Client: The target is an acireductone dioxygenase-like protein from Haliotis: MTSCAWYRDDDETNLRAPHKLDPPQYLSTEELYRKTGVRYEKVPESVCDDNEALERLPSERKYIFHDYMEMDRDVLKDYDKMMEVFYDEHLHEDPEIRLIVSGAGFFEVRSVEDRWVRIHVQKGDLLDLPPGIWHRFVLDDKDYIKMLRLFSETPTWEAEFRKKVENPPARDRYRKAMAAIA

The starting design is a 67-residue minibinder: MKTLKIPVQSLSGETKIVDVEVDDDAEVYISARLERDGDGPYFKITVTDEDGNIIAEKRKSDDDDDQ

Folding the sequences together gives this model.
């Protein structure tokens, strides 16, 4: 199985490069789940190209709220600032569920051993980050992504940043969920 | 009748609340899309029931001057 996830190196330059270890340490979908709690599913690309199918997907899967996030340099009002915010390690109280509709990028998540795992997401990738996982995001060399964002409850859009808060309440919930997987 | 308070993210990343009126305690699904027309970007909020029927719609300008 060719994996879209791998343990990241320690190099914090050229953030849009792959940053694989040498030799690479890939994670299978099952290893990704065991190590991080992140779930992955491939949605047919034809669904991503069908606006009506995209609009039905949330209700079909019981997500009560959805919107779209498009990271396009020509559309965002303050592209550089948004990129900095997304790459600042943070967590949410809610699950982060994203279907990549177009483009690509890197989600980075902390494993239970507090190691960075980099996940290269592309069109058709549906990623489900558990509540309380430390994570960040950066675009790849394509400099563009569009995501369908899915929520089981109305979102708060709140984040806790690791540099500011040591142990936000969601971390206890995350650790309990990870213990149940193990 | 109840008022749903729909949090949307503007192009600036700021959260704005859009109020949408719906009947009673119906189970609802909410789509919040940022779209554009000749007057600029706007939020299109669509509320549907579990059968896919549209039960409310609202548009709100994403005004750059609001903070």
């Amino acid at each position: 199985m060719t994996s879209c996830a791998w343990y990241r190196d320690d190099d914090e330059t050229n953030l849009r490069a792959p940053h694989k270890l040498d030799p690479p340490q890939y994670l299978s979908t099952e290893e990704l789940y065991r190590k991080t709690g992140v779930r992955y599913e491939k949605v047919p690309e034809s669904v991503c190209d069908d606006n009506e199918a995209l609009e039905r997907l949330p209700s079909e899967r019981k997500y009560i709220f959805h919107d779209y996030m498009e990271m396009d340099r020509d559309v965002l009002k303050d592209y550089d600032k948004m990129m900095e915010v997304f790459y600042d390690e943070h967590l949410h109280e809610d699950p982060e569920i994203r279907l990549i509709v177009s483009g690509a990028g890197f989600f980075e998540v902390r494993s239970v051993e507090d190691r960075w795992v980099r996940i290269h997401v592309q069109k058709g990738d549906l990623l489900d980050l558990p509540p309380g996982i430390w994570h960040r995001f950066v675009l790849d060399d394509k400099d563009y992504i569009k995501m369908l964002r899915l929520f089981s409850e109305t979102p708060t859009w709140e984040a806790e940043f690791r540099k500011k808060v040591e142990n936000p309440p969601a971390r206890d919930r995350y650790r309990k969920a990870m213990a149940a997987i193990a | 009748m109840k008022t749903l308070k729909i949090p949307v993210q503007s192009l600036s990343g700021e959260t704005k609340i859009v109020d949408v009126e719906v009947d009673d305690d119906a189970e609802v699904y909410i789509s919040a899309r940022l779209e554009r027309d000749g007057d600029g970007p706007y939020f299109k909020i669509t509320v549907t029931d579990e059968d896919g029927n549209i039960i409310a719609e609202k548009r709100k300008s994403d005004d750059d001057d609001d903070q």

Where does it sit?

Consultant: The binder's third strand pairs with the target strand carrying Ile64, Phe65 and His66. Its first two strands lie against the target's Trp157, with Arg149 nearby, and its loops reach the target's Lys77. All structures and binding outcomes here are computed, not measured.

Client: What does the mutation Tyr29Asp do?

Consultant: It scores far below the starting design, which remains the incumbent. The binder's Tyr29 rests against the target's Ser59, Lys62, Tyr63 and Ile64. Aspartate only grazes this patch, and binder Ala32 also loses its packing on target Phe65. A short, charged side chain probably cannot replace the broad ring.

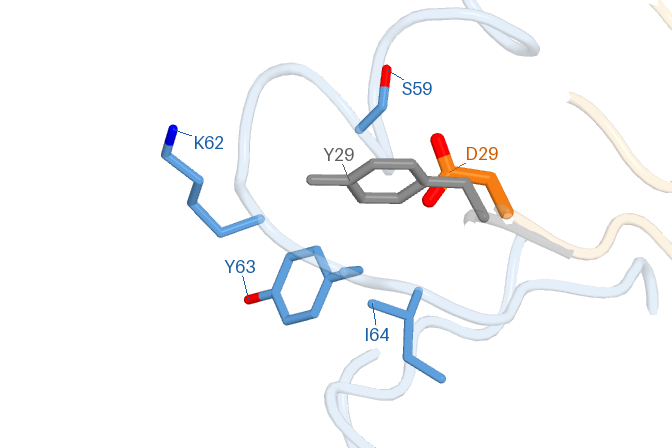
Tyr29Asp beside target Ser59, Lys62, Tyr63 and Ile64, with the old side chain gray, the new one orange and target residues blue. Throughout, dashed lines are the polar contacts of just the one model drawn; the description keeps to bonds found in a majority of the models.

Client: And Tyr29Phe?

Consultant: That scores about level, so the incumbent stays. Phenylalanine covers the same target residues as tyrosine, suggesting that the ring matters and the hydroxyl adds little.

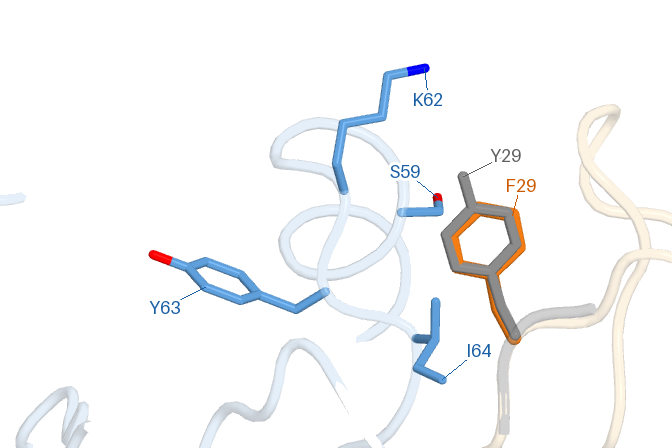
Tyr29Phe with target Ser59, Lys62, Tyr63 and Ile64.

Client: What about Gly13Leu, in the second strand?

Consultant: It is predicted to strengthen binding and becomes the incumbent. Glycine hardly reaches the target's Met82, whereas leucine lies against Met82, Val85 and Phe86. It probably helps by covering this hydrophobic helix face.

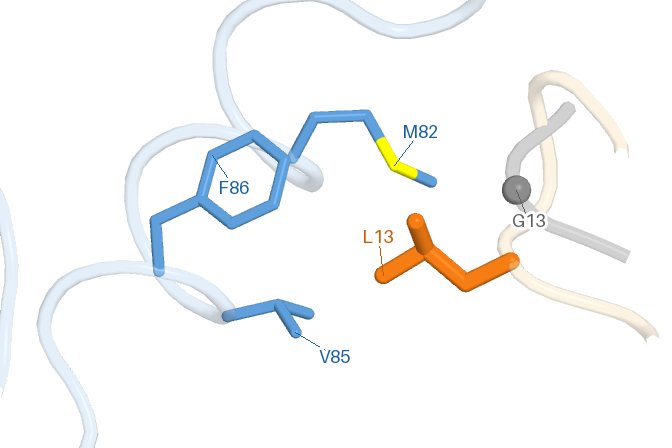
Gly13Leu with target Met82, Val85 and Phe86.

Client: How do Gln9Phe and Ile30Val fare together?

Consultant: The pair scores far below the incumbent. In the first strand, phenylalanine gives up glutamine's hydrogen bond to target Arg149, while keeping Trp157 and reaching Met69. Val30 retains isoleucine's backbone bonds to target Ile64 and His66 and its contact with Phe65. Elsewhere, binder Leu13 leaves target Phe86, and binder Ala32 leaves Phe65. This trial alone cannot divide the blame.

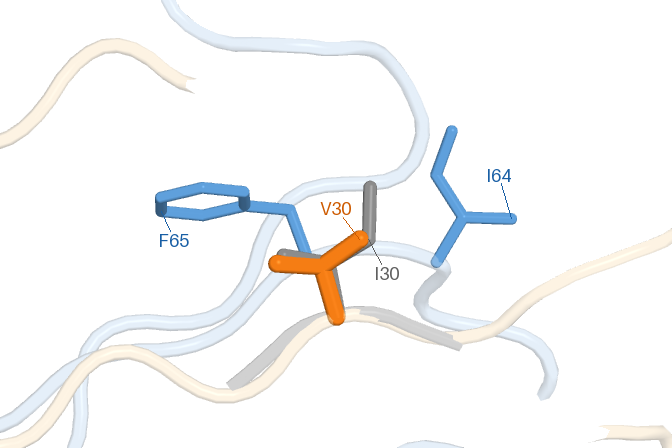
Ile30Val with target Ile64 and Phe65.

Client: And Gln9Phe by itself?

Consultant: Predicted binding weakens, though less than with the pair. Again the ring meets target Met69 and Trp157 but cannot supply the Arg149 hydrogen bond, and binder Leu13 loses Phe86. The milder drop suggests that Ile30Val adds a cost of its own in the pair.

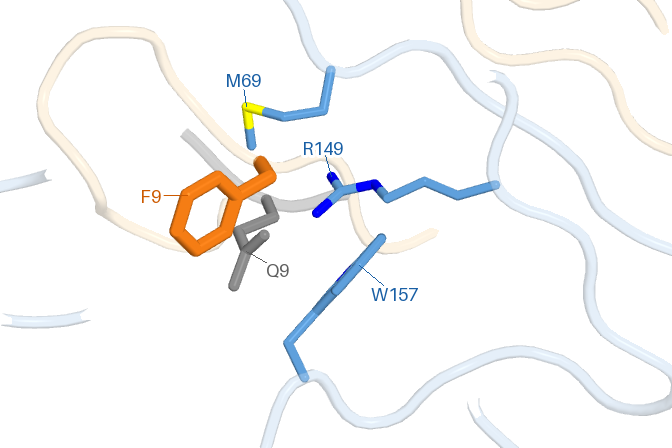
Gln9Phe with target Met69, Arg149 and Trp157.

Client: What happens with Pro7Val, in the first strand?

Consultant: It scores below the incumbent. Proline nestles against target Thr154 and Pro155. Valine leans on Trp157 instead, keeping the backbone hydrogen bond to that residue. The binder also loses Gln9's bond to Arg149 and Leu13's contacts with Met82 and Phe86, so the cost may come from disturbing its neighbors.

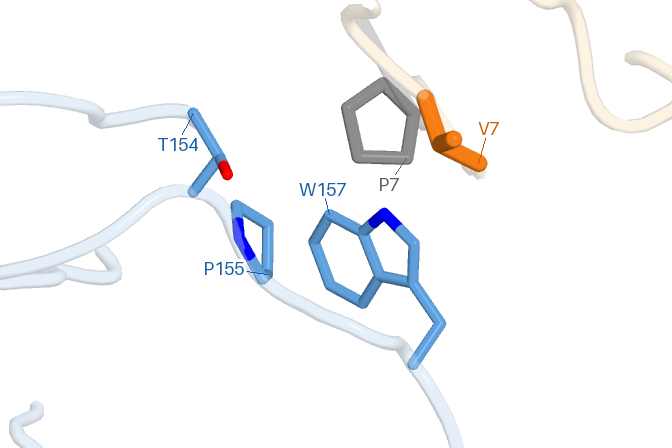
Pro7Val with target Thr154, Pro155 and Trp157.

Client: How about Tyr29His with Ala32Thr?

Consultant: Together they score far below the incumbent. Tyr29 normally covers its target patch, while Ala32 touches target Phe65 and pairs with the backbone of His66. The variant has no reliably predicted placement, so its contacts cannot explain the drop, and neither mutation can be singled out.

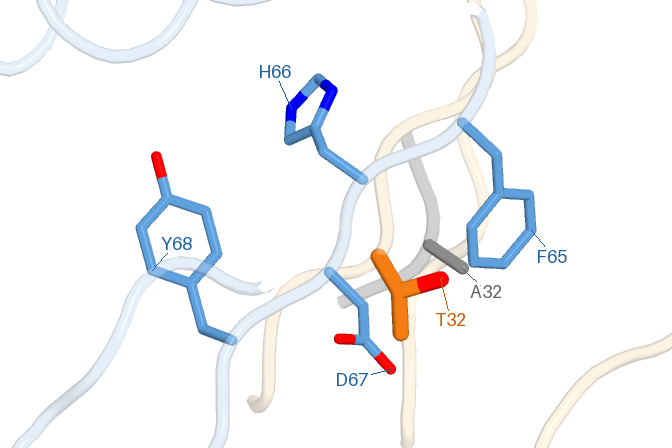
Ala32Thr, laid onto the earlier design's pose, with target Phe65, His66, Asp67 and Tyr68.

Client: What does Gln9Leu give?

Consultant: Weaker predicted binding. Leucine keeps glutamine's contact with target Trp157, but has no polar group to offer Arg149. A new hydrogen bond from binder Arg33 to target Tyr68 apparently does not compensate.

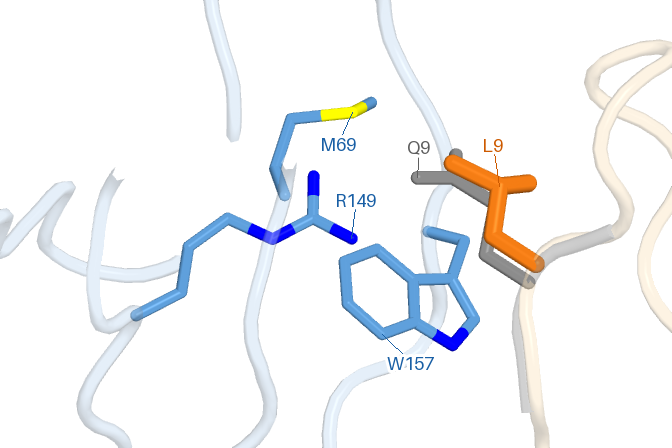
Gln9Leu with target Met69, Arg149 and Trp157.

Client: And Pro7Ser?

Consultant: It scores about the same, and the incumbent is kept. Serine preserves the backbone bond to target Trp157 while giving up Thr154 and Pro155, and binder Thr15 loses Trp157. Proline's packing therefore looks dispensable, which suggests that valine's problem lies in its branched shape or wider effects.

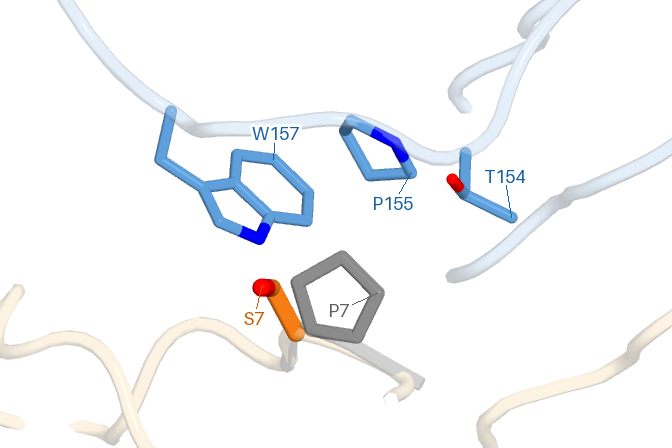
Pro7Ser with target Thr154, Pro155 and Trp157.

Client: Where does Tyr29Leu land?

Consultant: It scores below the incumbent. Of tyrosine's target partners, leucine holds only Ile64, and binder Ala32 comes off Phe65. Hydrophobicity alone seems insufficient without the reach of a flat ring.

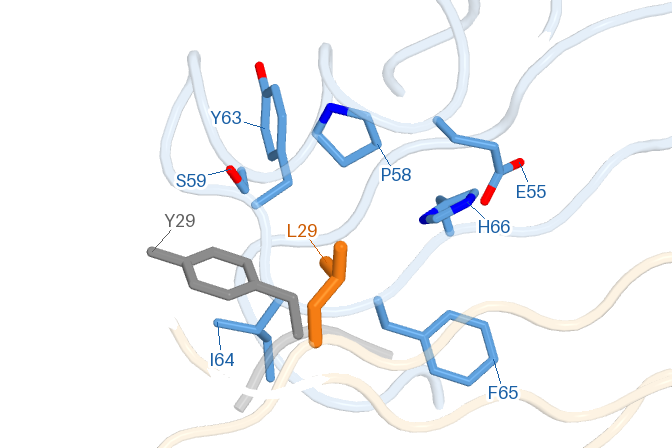
Tyr29Leu with target Glu55, Pro58, Ser59 and Tyr63 through His66.

Client: What about Gln9Met?

Consultant: This is predicted to weaken binding. Methionine resembles glutamine in length and still touches target Trp157, but the Arg149 bond disappears, as does binder Leu13's contact with Phe86. Phenylalanine, leucine and methionine all lose that hydrogen bond, making it the likeliest common cause.

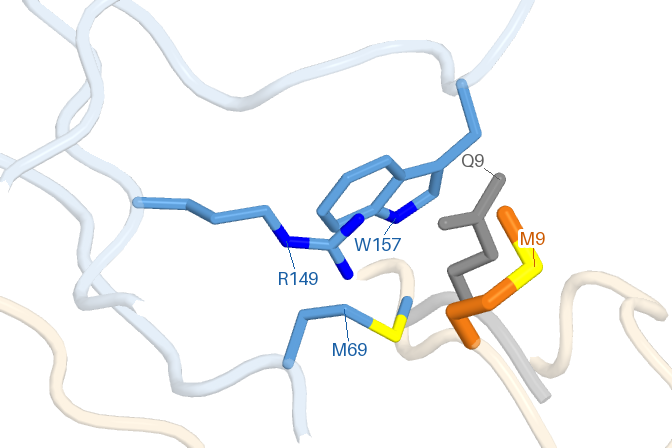
Gln9Met with target Met69, Arg149 and Trp157.

Client: How does Thr15Val do, in the second strand?

Consultant: It scores above the incumbent and replaces it, carrying Leu13 along. Both side chains rest on target Trp157, so the contacts do not explain the gain. Swapping a hydroxyl for a methyl may simply suit the largely nonpolar indole.

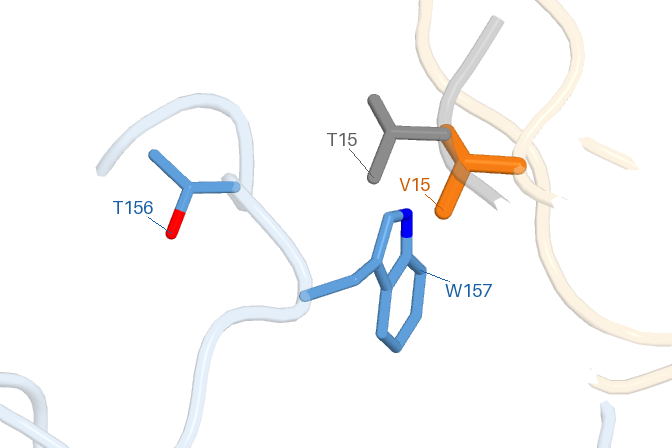
Thr15Val with target Thr156 and Trp157.

Client: And Ala32Val with Ile54Val?

Consultant: The combination is predicted to strengthen binding, and both join the incumbent. Val32 keeps alanine's contact with target Phe65 and backbone bond to His66, and also reaches Asp67. Binder Arg33 gains packing on target Glu55 and no longer sits near the like-charged Lys146, although binder Ile6 leaves Phe65 and Leu13 leaves Val85. Loop position 54 has no consistent target contact before or after. Val32, well suited to a strand, is the more plausible contributor, but neither mutation is tried alone.

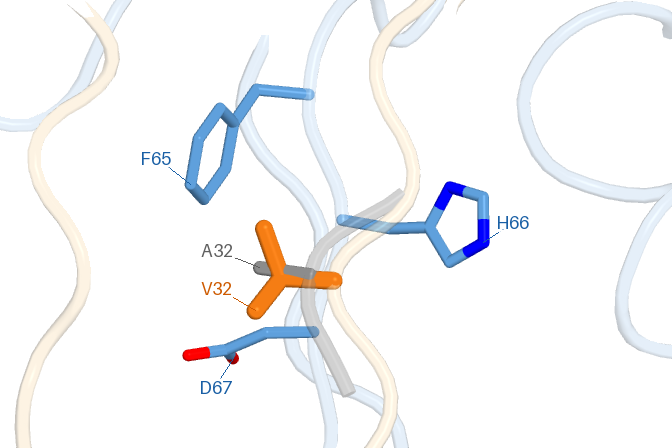
Ala32Val with target Phe65, His66 and Asp67.

Client: What comes of Leu11Met with Leu13Ile?

Consultant: They score far below the incumbent, which stands. Loop residue Leu11 only brushes the target, while methionine contacts Val75 and forms a backbone bond with Lys77. Ile13 trades leucine's Met82 and Phe86 contacts for Val85 and a backbone bond to target Asp78. Meanwhile, binder Pro7 loses its backbone bond to target Trp157, and Gln9 its packing there. Those losses may outweigh the gains, though I cannot assign them to either mutation.

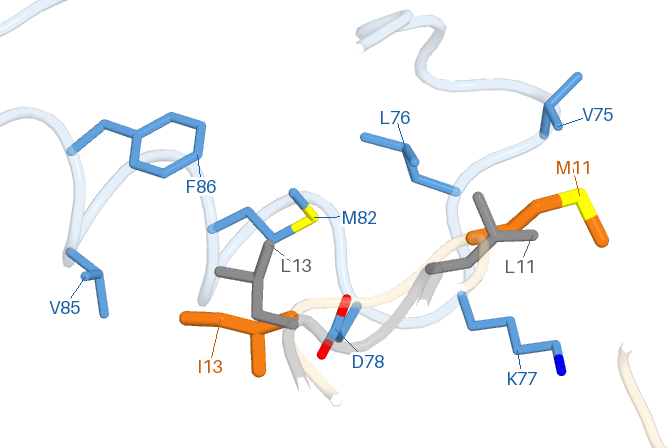
Leu11Met and Leu13Ile with target Val75 through Asp78, Met82, Val85 and Phe86.

Client: And Ser31Tyr, in the third strand?

Consultant: It is predicted to weaken binding sharply and is not kept. Serine hydrogen-bonds to target Glu55 and His66, whereas the variant has no dependable modelled position. A bulky ring may not fit where that small hydroxyl sits, but there are no new contacts to confirm this.

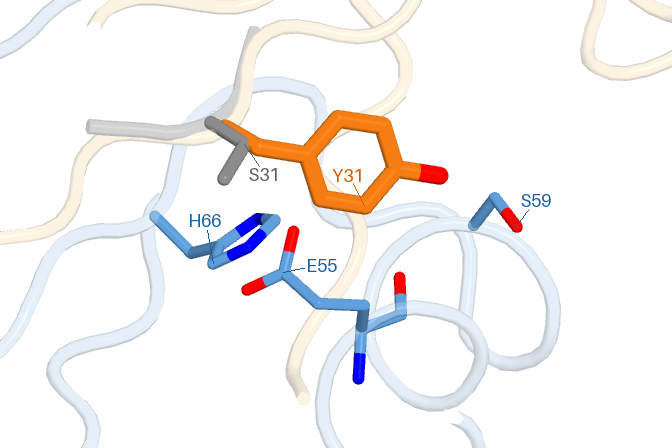
Ser31Tyr, laid onto the earlier design's pose, with target Glu55, Ser59 and His66.

Client: Which design comes out best overall?

Consultant: The one carrying Gly13Leu, Thr15Val, Ala32Val and Ile54Val. It scores far above the start, with a confidently predicted interface. Its sequence is: MKTLKIPVQSLSLEVKIVDVEVDDDAEVYISVRLERDGDGPYFKITVTDEDGNVIAEKRKSDDDDDQ

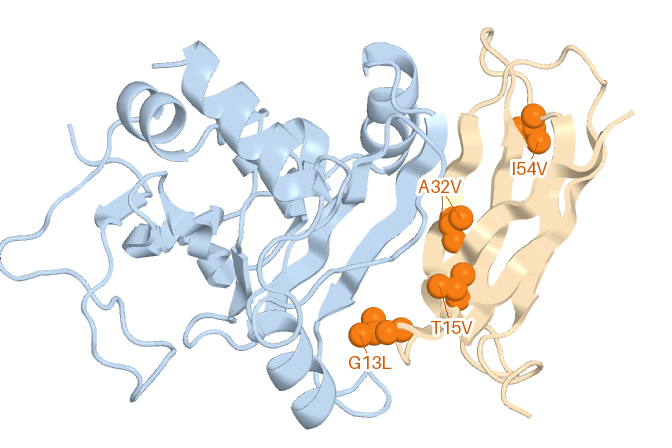
The final complex, with the target pale blue, the binder pale orange and side chains that differ from the start as orange spheres.

Client: So what does this target want from a binder?

Consultant: The predictions favor a strand that pairs with the target's Ile64 and His66 through binder positions 30 and 32. Along it, they prefer tyrosine or phenylalanine at 29, isoleucine at 30 and a small hydrogen-bonding serine at 31. Valine at 32 is supported only alongside Val54.

Around target Trp157, they favor proline or serine at binder position 7, valine at 15, and glutamine at 9, which also bonds to target Arg149. Leucine at 13 covers the target's Met82 and Phe86. Binder Asp62 and Asp63 form modelled salt bridges with target Lys77, though no trial mutates them.

The predictions argue against aspartate or leucine at 29, hydrophobic replacements at 9, valine at 7 and tyrosine at 31. They also disfavor His29 with Thr32, and Met11 with Ile13, as pairs. Added hydrophobic packing seems to help where it covers a nonpolar target surface without displacing an existing hydrogen bond.